Target, the flagellar FliJ protein from Hypericibacter: MSALDQLVRLHRWRLEEERRKMAELQRLAERLTDQIKTLDESLEREAVAVKENKTLEMARAFAAFADLARLRREKLARSQTDVNLRIEQARESVLETYRELEKYEQAHKTREDRKQADIRRRERIREDEIGMDLHRRRR

Starting nanobody, numbered sequentially along the chain: EVQLVESGGGLVQAGGSLRLFCAASGFTLSTYAMAWLRQAPGKRREWVALIDEYGDAAYADSVKDRFTISRDNAKNTVSLQMNSLKPEDTAIYFCARFMDIAAGLWGQGTQVTVSS

Co-folded model of the target and the binder:
Amino acid sequence: MSALDQLVRLHRWRLEEERRKMAELQRLAERLTDQIKTLDESLEREAVAVKENKTLEMARAFAAFADLARLRREKLARSQTDVNLRIEQARESVLETYRELEKYEQAHKTREDRKQADIRRRERIREDEIGMDLHRRRR
Amino acid sequence: EVQLVESGGGLVQAGGSLRLFCAASGFTLSTYAMAWLRQAPGKRREWVALIDEYGDAAYADSVKDRFTISRDNAKNTVSLQMNSLKPEDTAIYFCARFMDIAAGLWGQGTQVTVSS
């Protein structure tokens, strides 16, 4: 097993690992989006309920609920920004690993093409020797 | 069916403490914001505390720093720890899902009486 074979295998493994990390981040981003949607829907439902019962105490209770929802939404938004940044970093890492893999795969192909050309050249030399032996026997 | 049963009330001297419990049945408490309300004789029902689905709490100004709302999703209960009780805290205390307060859907309540 050549050094180029080992480098190709290493970079394929790294690419798979990086793709796995990116998929985890993408699933997390989806969950954060769903959580924000659920939070917004809950706040909307409670806003409608308060409209139908306009007491001072219900206004105070809703204001407290809305403030908790706002704070949580800010936390989810910050997490969303962080996860999106990590996805971008992971995407760049995947692209870089892909480029390195392409480089080593091309070097490996070039080496294999040279090796096969050498084998064919050596086979032609051996075939020429056999032909010369046969020719010699006509005498 | 959805049911809420409050307990833990009683008579206590000013400065004392009580812990109220709210047991939920017929629904999974963990997915709902929950609240405590109270109604004193001759007064309108007022909001006391709420706890959202995530465990974050908010309080009416009159009870802030004295009362603590908490939830135990495994036991399907909400509790209200009441410290430094004042005669003004005398009331029937009710538990409700926050979404149900406007519709008037709460438990039967538990009496808290604070003597001076």
């Amino acid at each position: 097993m050549s050094a180029l074979d080992q480098l190709v295998r290493l970079h394929r493994w790294r690419l798979e690992e990086e793709r796995r990390k990116m998929a985890e981040l993408q699933r997390l981003a989806e969950r954060l989006t769903d959580q924000i949607k659920t939070l917004d829907e809950s706040l909307e439902r409670e806003a409608v309920a308060v409209k139908e019962n306009k007491t001072l105490e219900m206004a105070r209770a809703f204001a407290a609920f809305a403030d908790l929802a706002r704070l949580r939404r800010e936390k989810l938004a910050r997490s969303q920004t962080d996860v999106n940044l990590r996805i971008e970093q992971a995407r760049e890492s995947v692209l870089e690993t892909y480029r390195e893999l392409e480089k080593y795969e091309q070097a490996h192909k070039t080496r294999e093409d040279r090796k096969q050309a050498d084998i064919r050249r050596r086979e032609r030399i051996r075939e020429d020797e056999i032909g010369m032996d046969l020719h010699r026997r006509r005498r | 069916e959805v049911q809420l049963v409050e307990s833990g009330g009683g008579l206590v001297q000013a400065g004392g403490s009580l812990r109220l419990f709210c047991a939920a049945s017929g629904f999974t408490l963990s997915t709902y914001a929950m609240a405590w309300l109270r109604q004193a004789p001759g007064k309108r029902r007022e909001w006391v505390a709420l706890i959202d689905e995530y465990g974050d709490a908010a309080y009416a100004d009159s009870v802030k720093d004295r009362f603590t709302i908490s939830r135990d999703n495994a036991k399907n209960t909400v509790s209200l720890q009441m410290n430094s009780l004042k005669p003004e805290d005398t009331a029937i205390y009710f538990c409700a899902r926050f979404m149900d307060i406007a519709a008037g859907l709460w438990g039967q309540g538990t009496q808290v009486t604070v003597s001076s």

The structures and effects described here are computed, likely but unverified by any measurement.

## Round 1

The swaps are Y54->D/F98->V. Binder Y54 in CDR2 rests against target R72, and F98 in CDR3 sits among target E46, A61, F62 and F65. Predicted affinity falls sharply, so the starting design remains the parent sequence. The variant has no reliable placement. Valine may be too short for this largely hydrophobic patch, though losing the tyrosine ring could also matter.

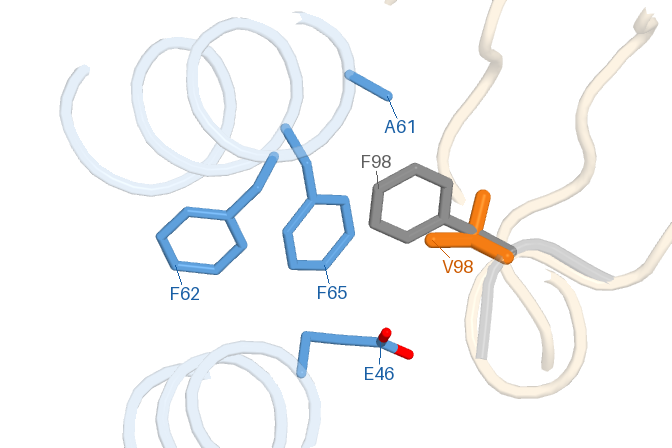
F98->V overlaid on the earlier pose near target E46, A61, F62 and F65, with the old side chain gray, the new one orange and target residues blue. Here and below, any dashes link polar atoms that lie close in one sampled model; the text follows the consensus of the predictions, so the two can differ.

## Round 2

M99->N/I101->D alters CDR3, where M99 hydrogen-bonds through its backbone to target E46 and I101 leans on target M58. The variant is predicted to bind much worse and is dropped. The model cannot place it with confidence. Aspartate is plausibly a poor partner for methionine, particularly with acidic target residues nearby.

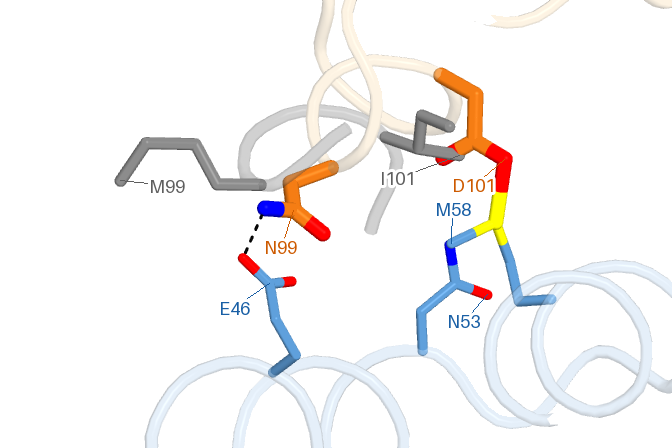
M99->N/I101->D with target E46, N53 and M58.

## Round 3

In A33->G/F98->H, both original residues touch target F65: A33 from CDR1, and F98 while also reaching E46, A61 and F62. The modelled interface deteriorates badly, and the parent sequence stays. No dependable pose emerges. Removing a methyl group and making the ring more polar probably weakens the hydrophobic cover over F65.

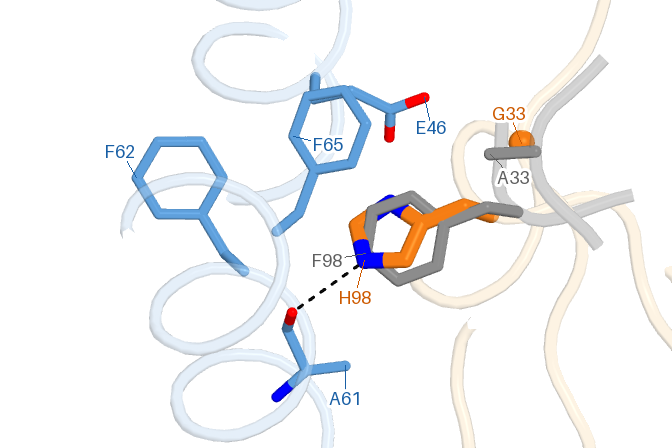
A33->G/F98->H with target E46, A61, F62 and F65.

## Round 4

T31->S/M99->G changes a CDR1 threonine that has no lasting target contact and the methionine whose backbone bonds to target E46. The result is a poorer predicted binder and is not kept. S31 also stays clear of the target and G99 preserves the backbone bond, so the contacts do not explain the decline.

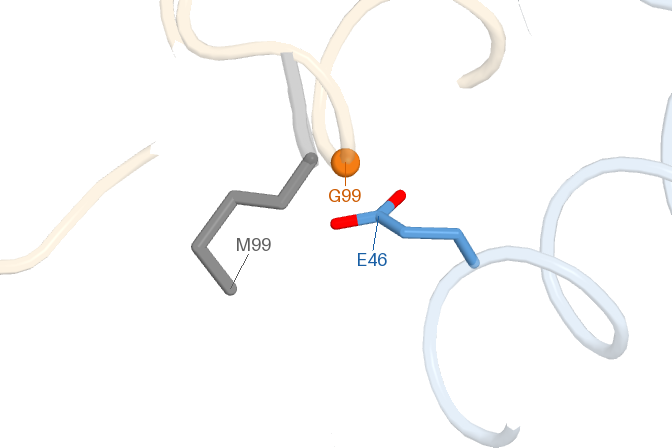
M99->G with target E46.

## Round 5

Next is E53->Q/F98->L. Binder E53 in CDR2 only grazes target S42, while F98 lies against target E46, A61, F62 and F65. Predicted affinity rises, and this variant becomes the parent sequence.

Q53 hydrogen-bonds to S42, and L98 gives up F62 but reaches target M58. A close approach of like charges, between binder framework E46 and target E57, also disappears. The neutral amide may suit serine better, and leucine may fit the patch while staying hydrophobic, but the credit cannot be divided.

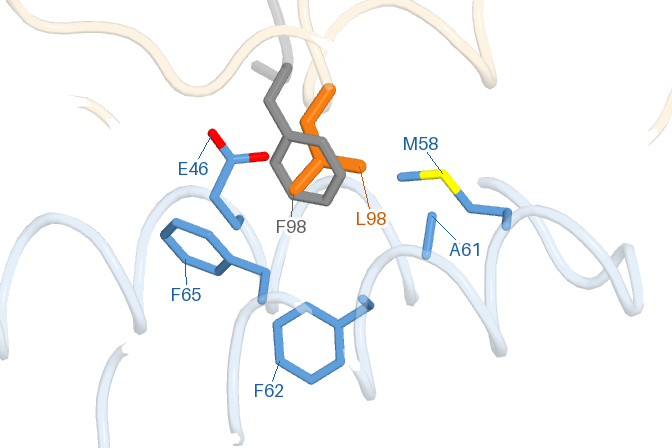
F98->L with target E46, M58, A61, F62 and F65.

## Round 6

L50->R/D56->I acts on CDR2. L50 covers target A64 and F65, while D56 touches target L68 and forms a salt bridge with R72. The pair is expected to hurt a great deal and is discarded. No trustworthy pose is found. The likely trouble is that it puts a charge on a nonpolar surface while removing the charge that pairs with R72.

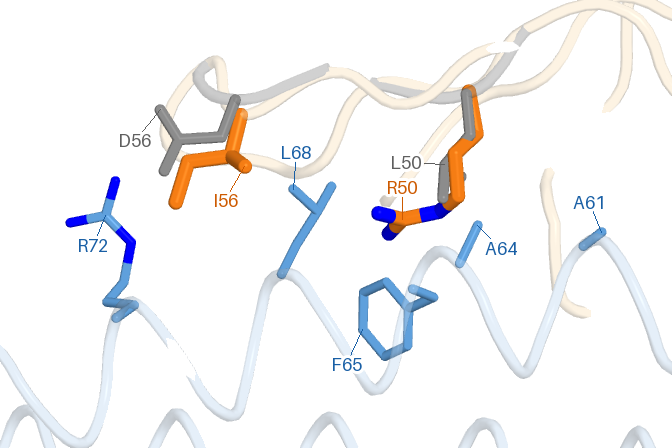
L50->R/D56->I overlaid on the earlier pose near target A64, F65, L68 and R72.

## Round 7

The swaps are A57->L/L98->Q. Binder A57 in CDR2 brushes target L68, and L98 nestles among target E46, M58, A61 and F65. This is a far poorer predicted binder, leaving the parent sequence unchanged. Its placement is uncertain. Glutamine is near leucine in size, so polarity is a reasonable suspect, although the added bulk at 57 may contribute.

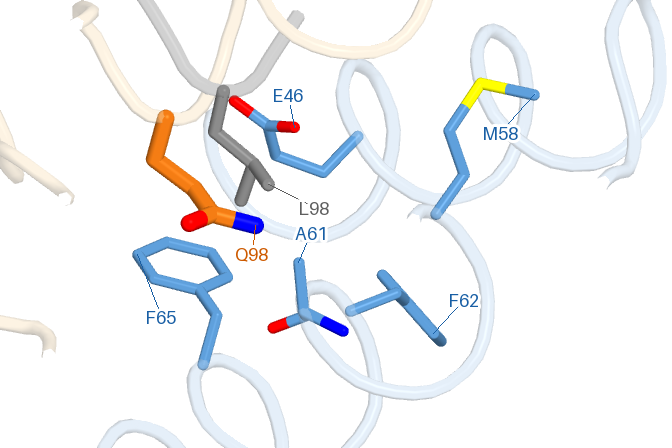
L98->Q with target E46, M58, A61, F62 and F65.

## Round 8

A33->F/I101->L replaces the alanine against target F65 and the isoleucine against target M58. The modelled interface deteriorates, and neither swap is retained.

F33 touches target E46, F62 and F65 and makes a backbone hydrogen bond to E46, but the pose shifts. L101 merely skims target N53 and M58. Binder Y32 gains target R45 and W47 gains E57 and M58, while W47 and L50 lose target A64 and binder A58 loses L68. The large ring may win its contacts by displacing the rest of the binder.

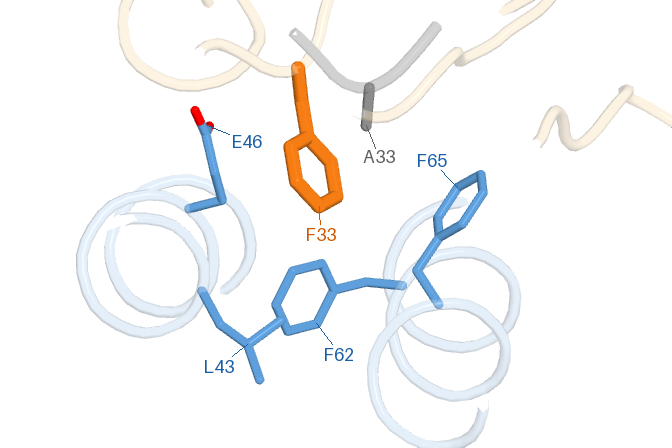
A33->F with target L43, E46, F62 and F65.

## Round 9

D52->A/A57->K changes CDR2, where D52 lies against target F65 and L68 and A57 is at the fringe of L68. Predicted affinity holds about level, and the parent sequence stays. A52 keeps only F65, and K57 remains peripheral. Binder Q53 picks up F65 and A102 picks up target M58, perhaps offsetting the loss. The charge at 52 appears dispensable.

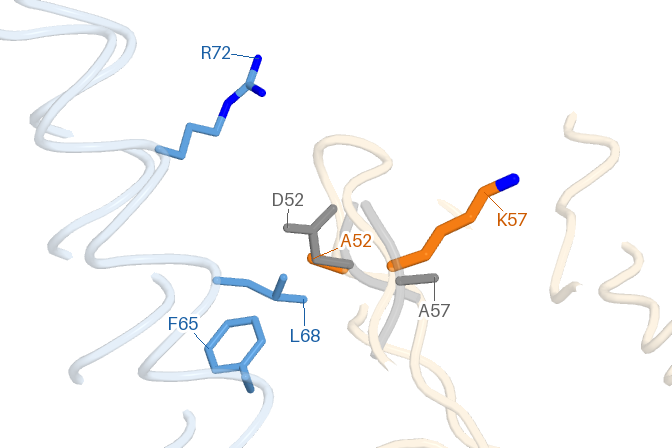
D52->A/A57->K with target F65, L68 and R72.

## Round 10

In T31->N/L98->E, the threonine has faint contact with target R45, and the leucine fills the space by target E46, M58, A61 and F65. The variant is predicted to bind far worse and is set aside. The model settles on no convincing pose. Glutamate at 98 would bury a negative charge beside the target's own E46, which seems the likelier cause.

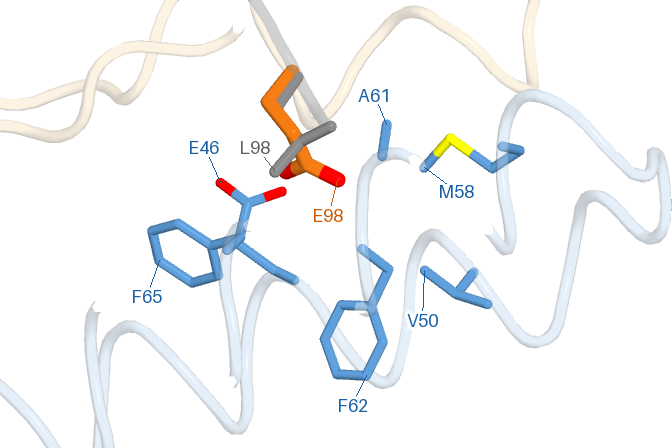
L98->E overlaid on the earlier pose near target E46, M58, A61, F62 and F65.

## Round 11

T31->S/D56->E involves the threonine at the edge of target R45 and the aspartate that touches target L68 and pairs with R72. The modelled interface is about as good as before, so the swaps are not adopted. S31 gains a backbone hydrogen bond to R45 and E56 keeps both partners, while binder A58 loses L68. Either acid seems able to serve R72.

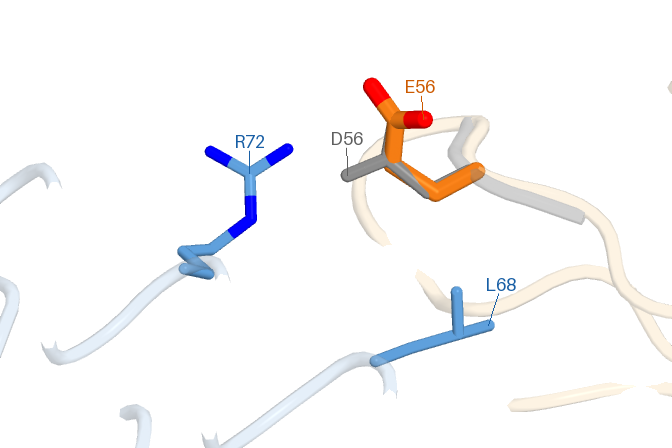
D56->E with target L68 and R72.

## Round 12

The swaps are T31->G/M99->G. T31 grazes target R45, and M99 now rests against that arginine as well as bonding through its backbone to target E46. The pair is expected to help and is carried into the parent sequence.

G31 still grazes R45, G99 keeps the backbone bond, and binder A102 gains target M58. The loops may settle more easily without these side chains. However, M99->G was also in the poorer predicted binder of round 4, so any benefit seems to depend on position 31 or the round 5 swaps.

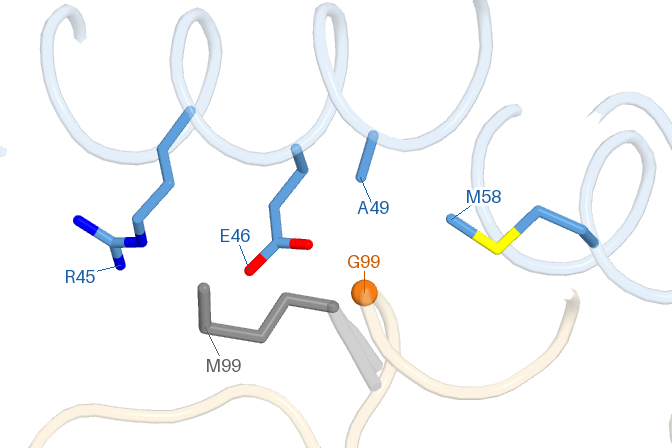
M99->G with target R45, E46, A49 and M58.

## Round 13

G99->Y/I101->P replaces the glycine bonded to target E46 and the isoleucine lying on target E57 and M58. Predicted affinity drops steeply, and the parent sequence stands.

Y99 touches E46 without the hydrogen bond, and P101 only brushes target E52. Binder W47, L50 and A102 lose target R60, A64 and N53, respectively. A bulky ring and a rigid proline probably reshape CDR3 and loosen the surrounding fit.

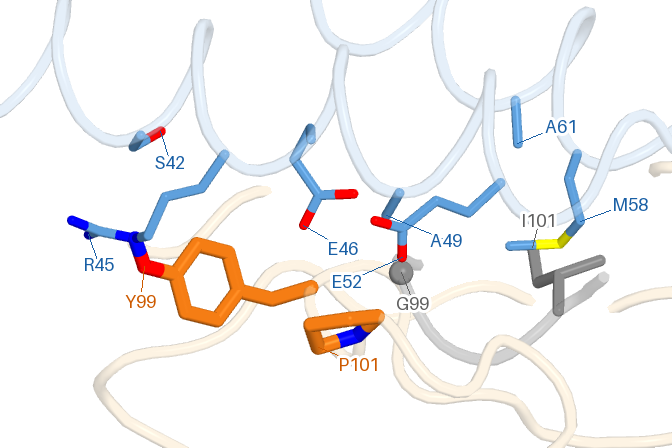
G99->Y/I101->P with target R45, E46, E52 and M58 among the residues drawn.

## Round 14

G31->Y/A102->F puts aromatic rings in place of the glycine near target R45 and the CDR3 alanine against target N53 and M58. The modelled interface deteriorates greatly, and both swaps are dropped.

Y31 finds no stable partner, while F102 keeps N53 and M58 and adds target T55. Binder W47 gains a backbone hydrogen bond to target E57 but loses R60. These contacts do not account for so large a fall, though crowding is possible.

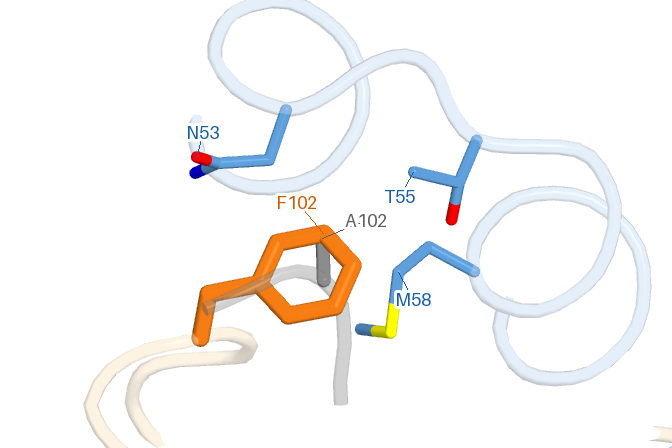
A102->F with target N53, T55 and M58, the old binder overlaid on the new pose.

## Round 15

D100->G/A102->G trims CDR3. D100 has no persistent target contact, and A102 rests on target N53 and M58. The variant is predicted to bind better and becomes the parent sequence.

G100 is likewise out of contact, G102 only skims target N53, T55 and M58, and binder L50 loses target A64. The contacts therefore do not explain the gain. Added flexibility, or removing an acid near target E46 and E57, might be responsible.

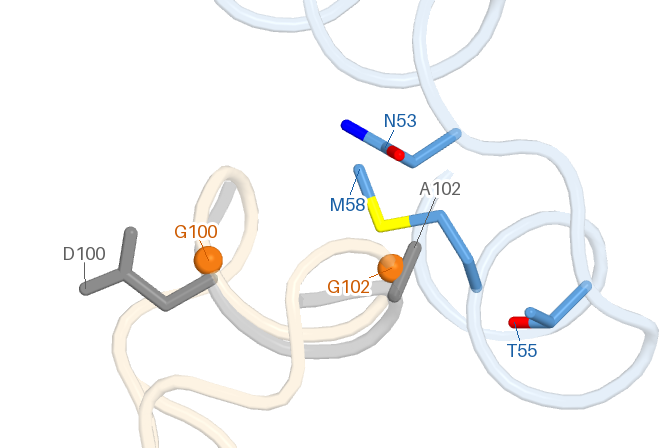
D100->G/A102->G with target N53, T55 and M58.

## Round 16

Y32->F/A103->L changes two lightly engaged residues, Y32 in CDR1 by target R45 and A103 in CDR3 by target N53. Predicted affinity is essentially unchanged, and the parent sequence is kept. F32 drifts out of contact while L103 sits more fully against N53, suggesting that small changes at the rim cancel or matter little.

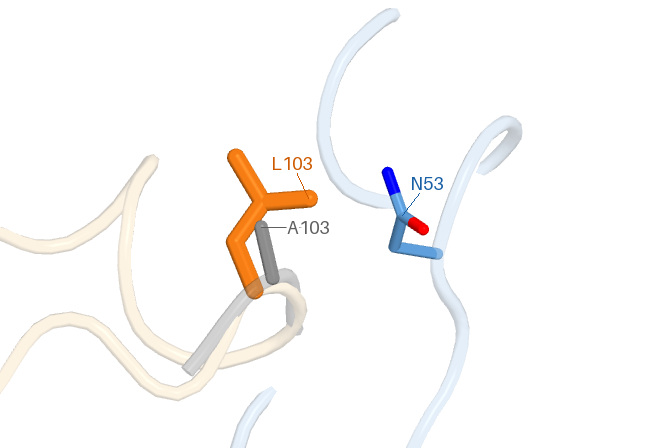
A103->L with target N53.

## What the predictions favor

The best design is the round 15 variant: EVQLVESGGGLVQAGGSLRLFCAASGFTLSGYAMAWLRQAPGKRREWVALIDQYGDAAYADSVKDRFTISRDNAKNTVSLQMNSLKPEDTAIYFCARLGGIGAGLWGQGTQVTVSS

It carries T31->G/E53->Q/F98->L/M99->G/D100->G/A102->G and is predicted to bind far better than the start, with moderate confidence in the modelled interface. Every round changed two residues, so preferences at single positions are inferences.

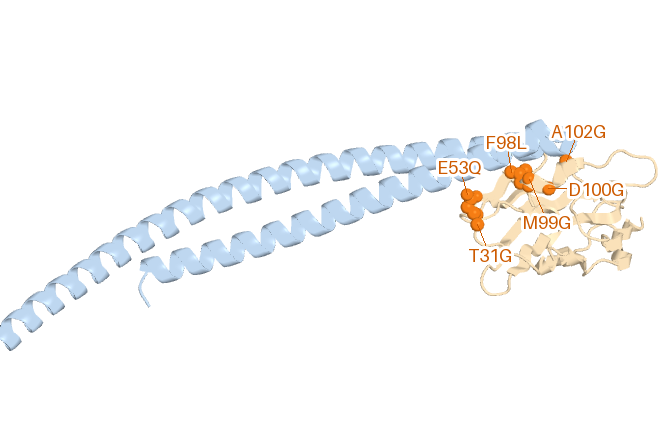
The whole final complex, with the target pale blue, the binder pale orange and side chains that differ from the start as orange spheres.

The predictions favor hydrophobic cover over the target's helical surface from M58 to L68. Binder position 98 is central and suits leucine, with phenylalanine workable. Around it, A33 and L50 meet target F65, I101 meets E57 and M58, and framework W47 spans E57, R60, A61 and A64.

Polar partners border this core. The models favor an acid at binder 56 for target R72, with Y54 against L39 and R72, and glutamine at 53 for target S42. Binder framework R45 pairs with target E57. The backbones of binder 31 and 99 bond to target R45 and E46, and glycine serves at both, as it does at 100 and 102.

The swaps to avoid are those seen in poorer predicted binders: short, polar or charged residues at 98, a charge at 50, loss of the acid at 56, aspartate or proline at 101, and aromatic bulk at 31, 33, 99 or 102.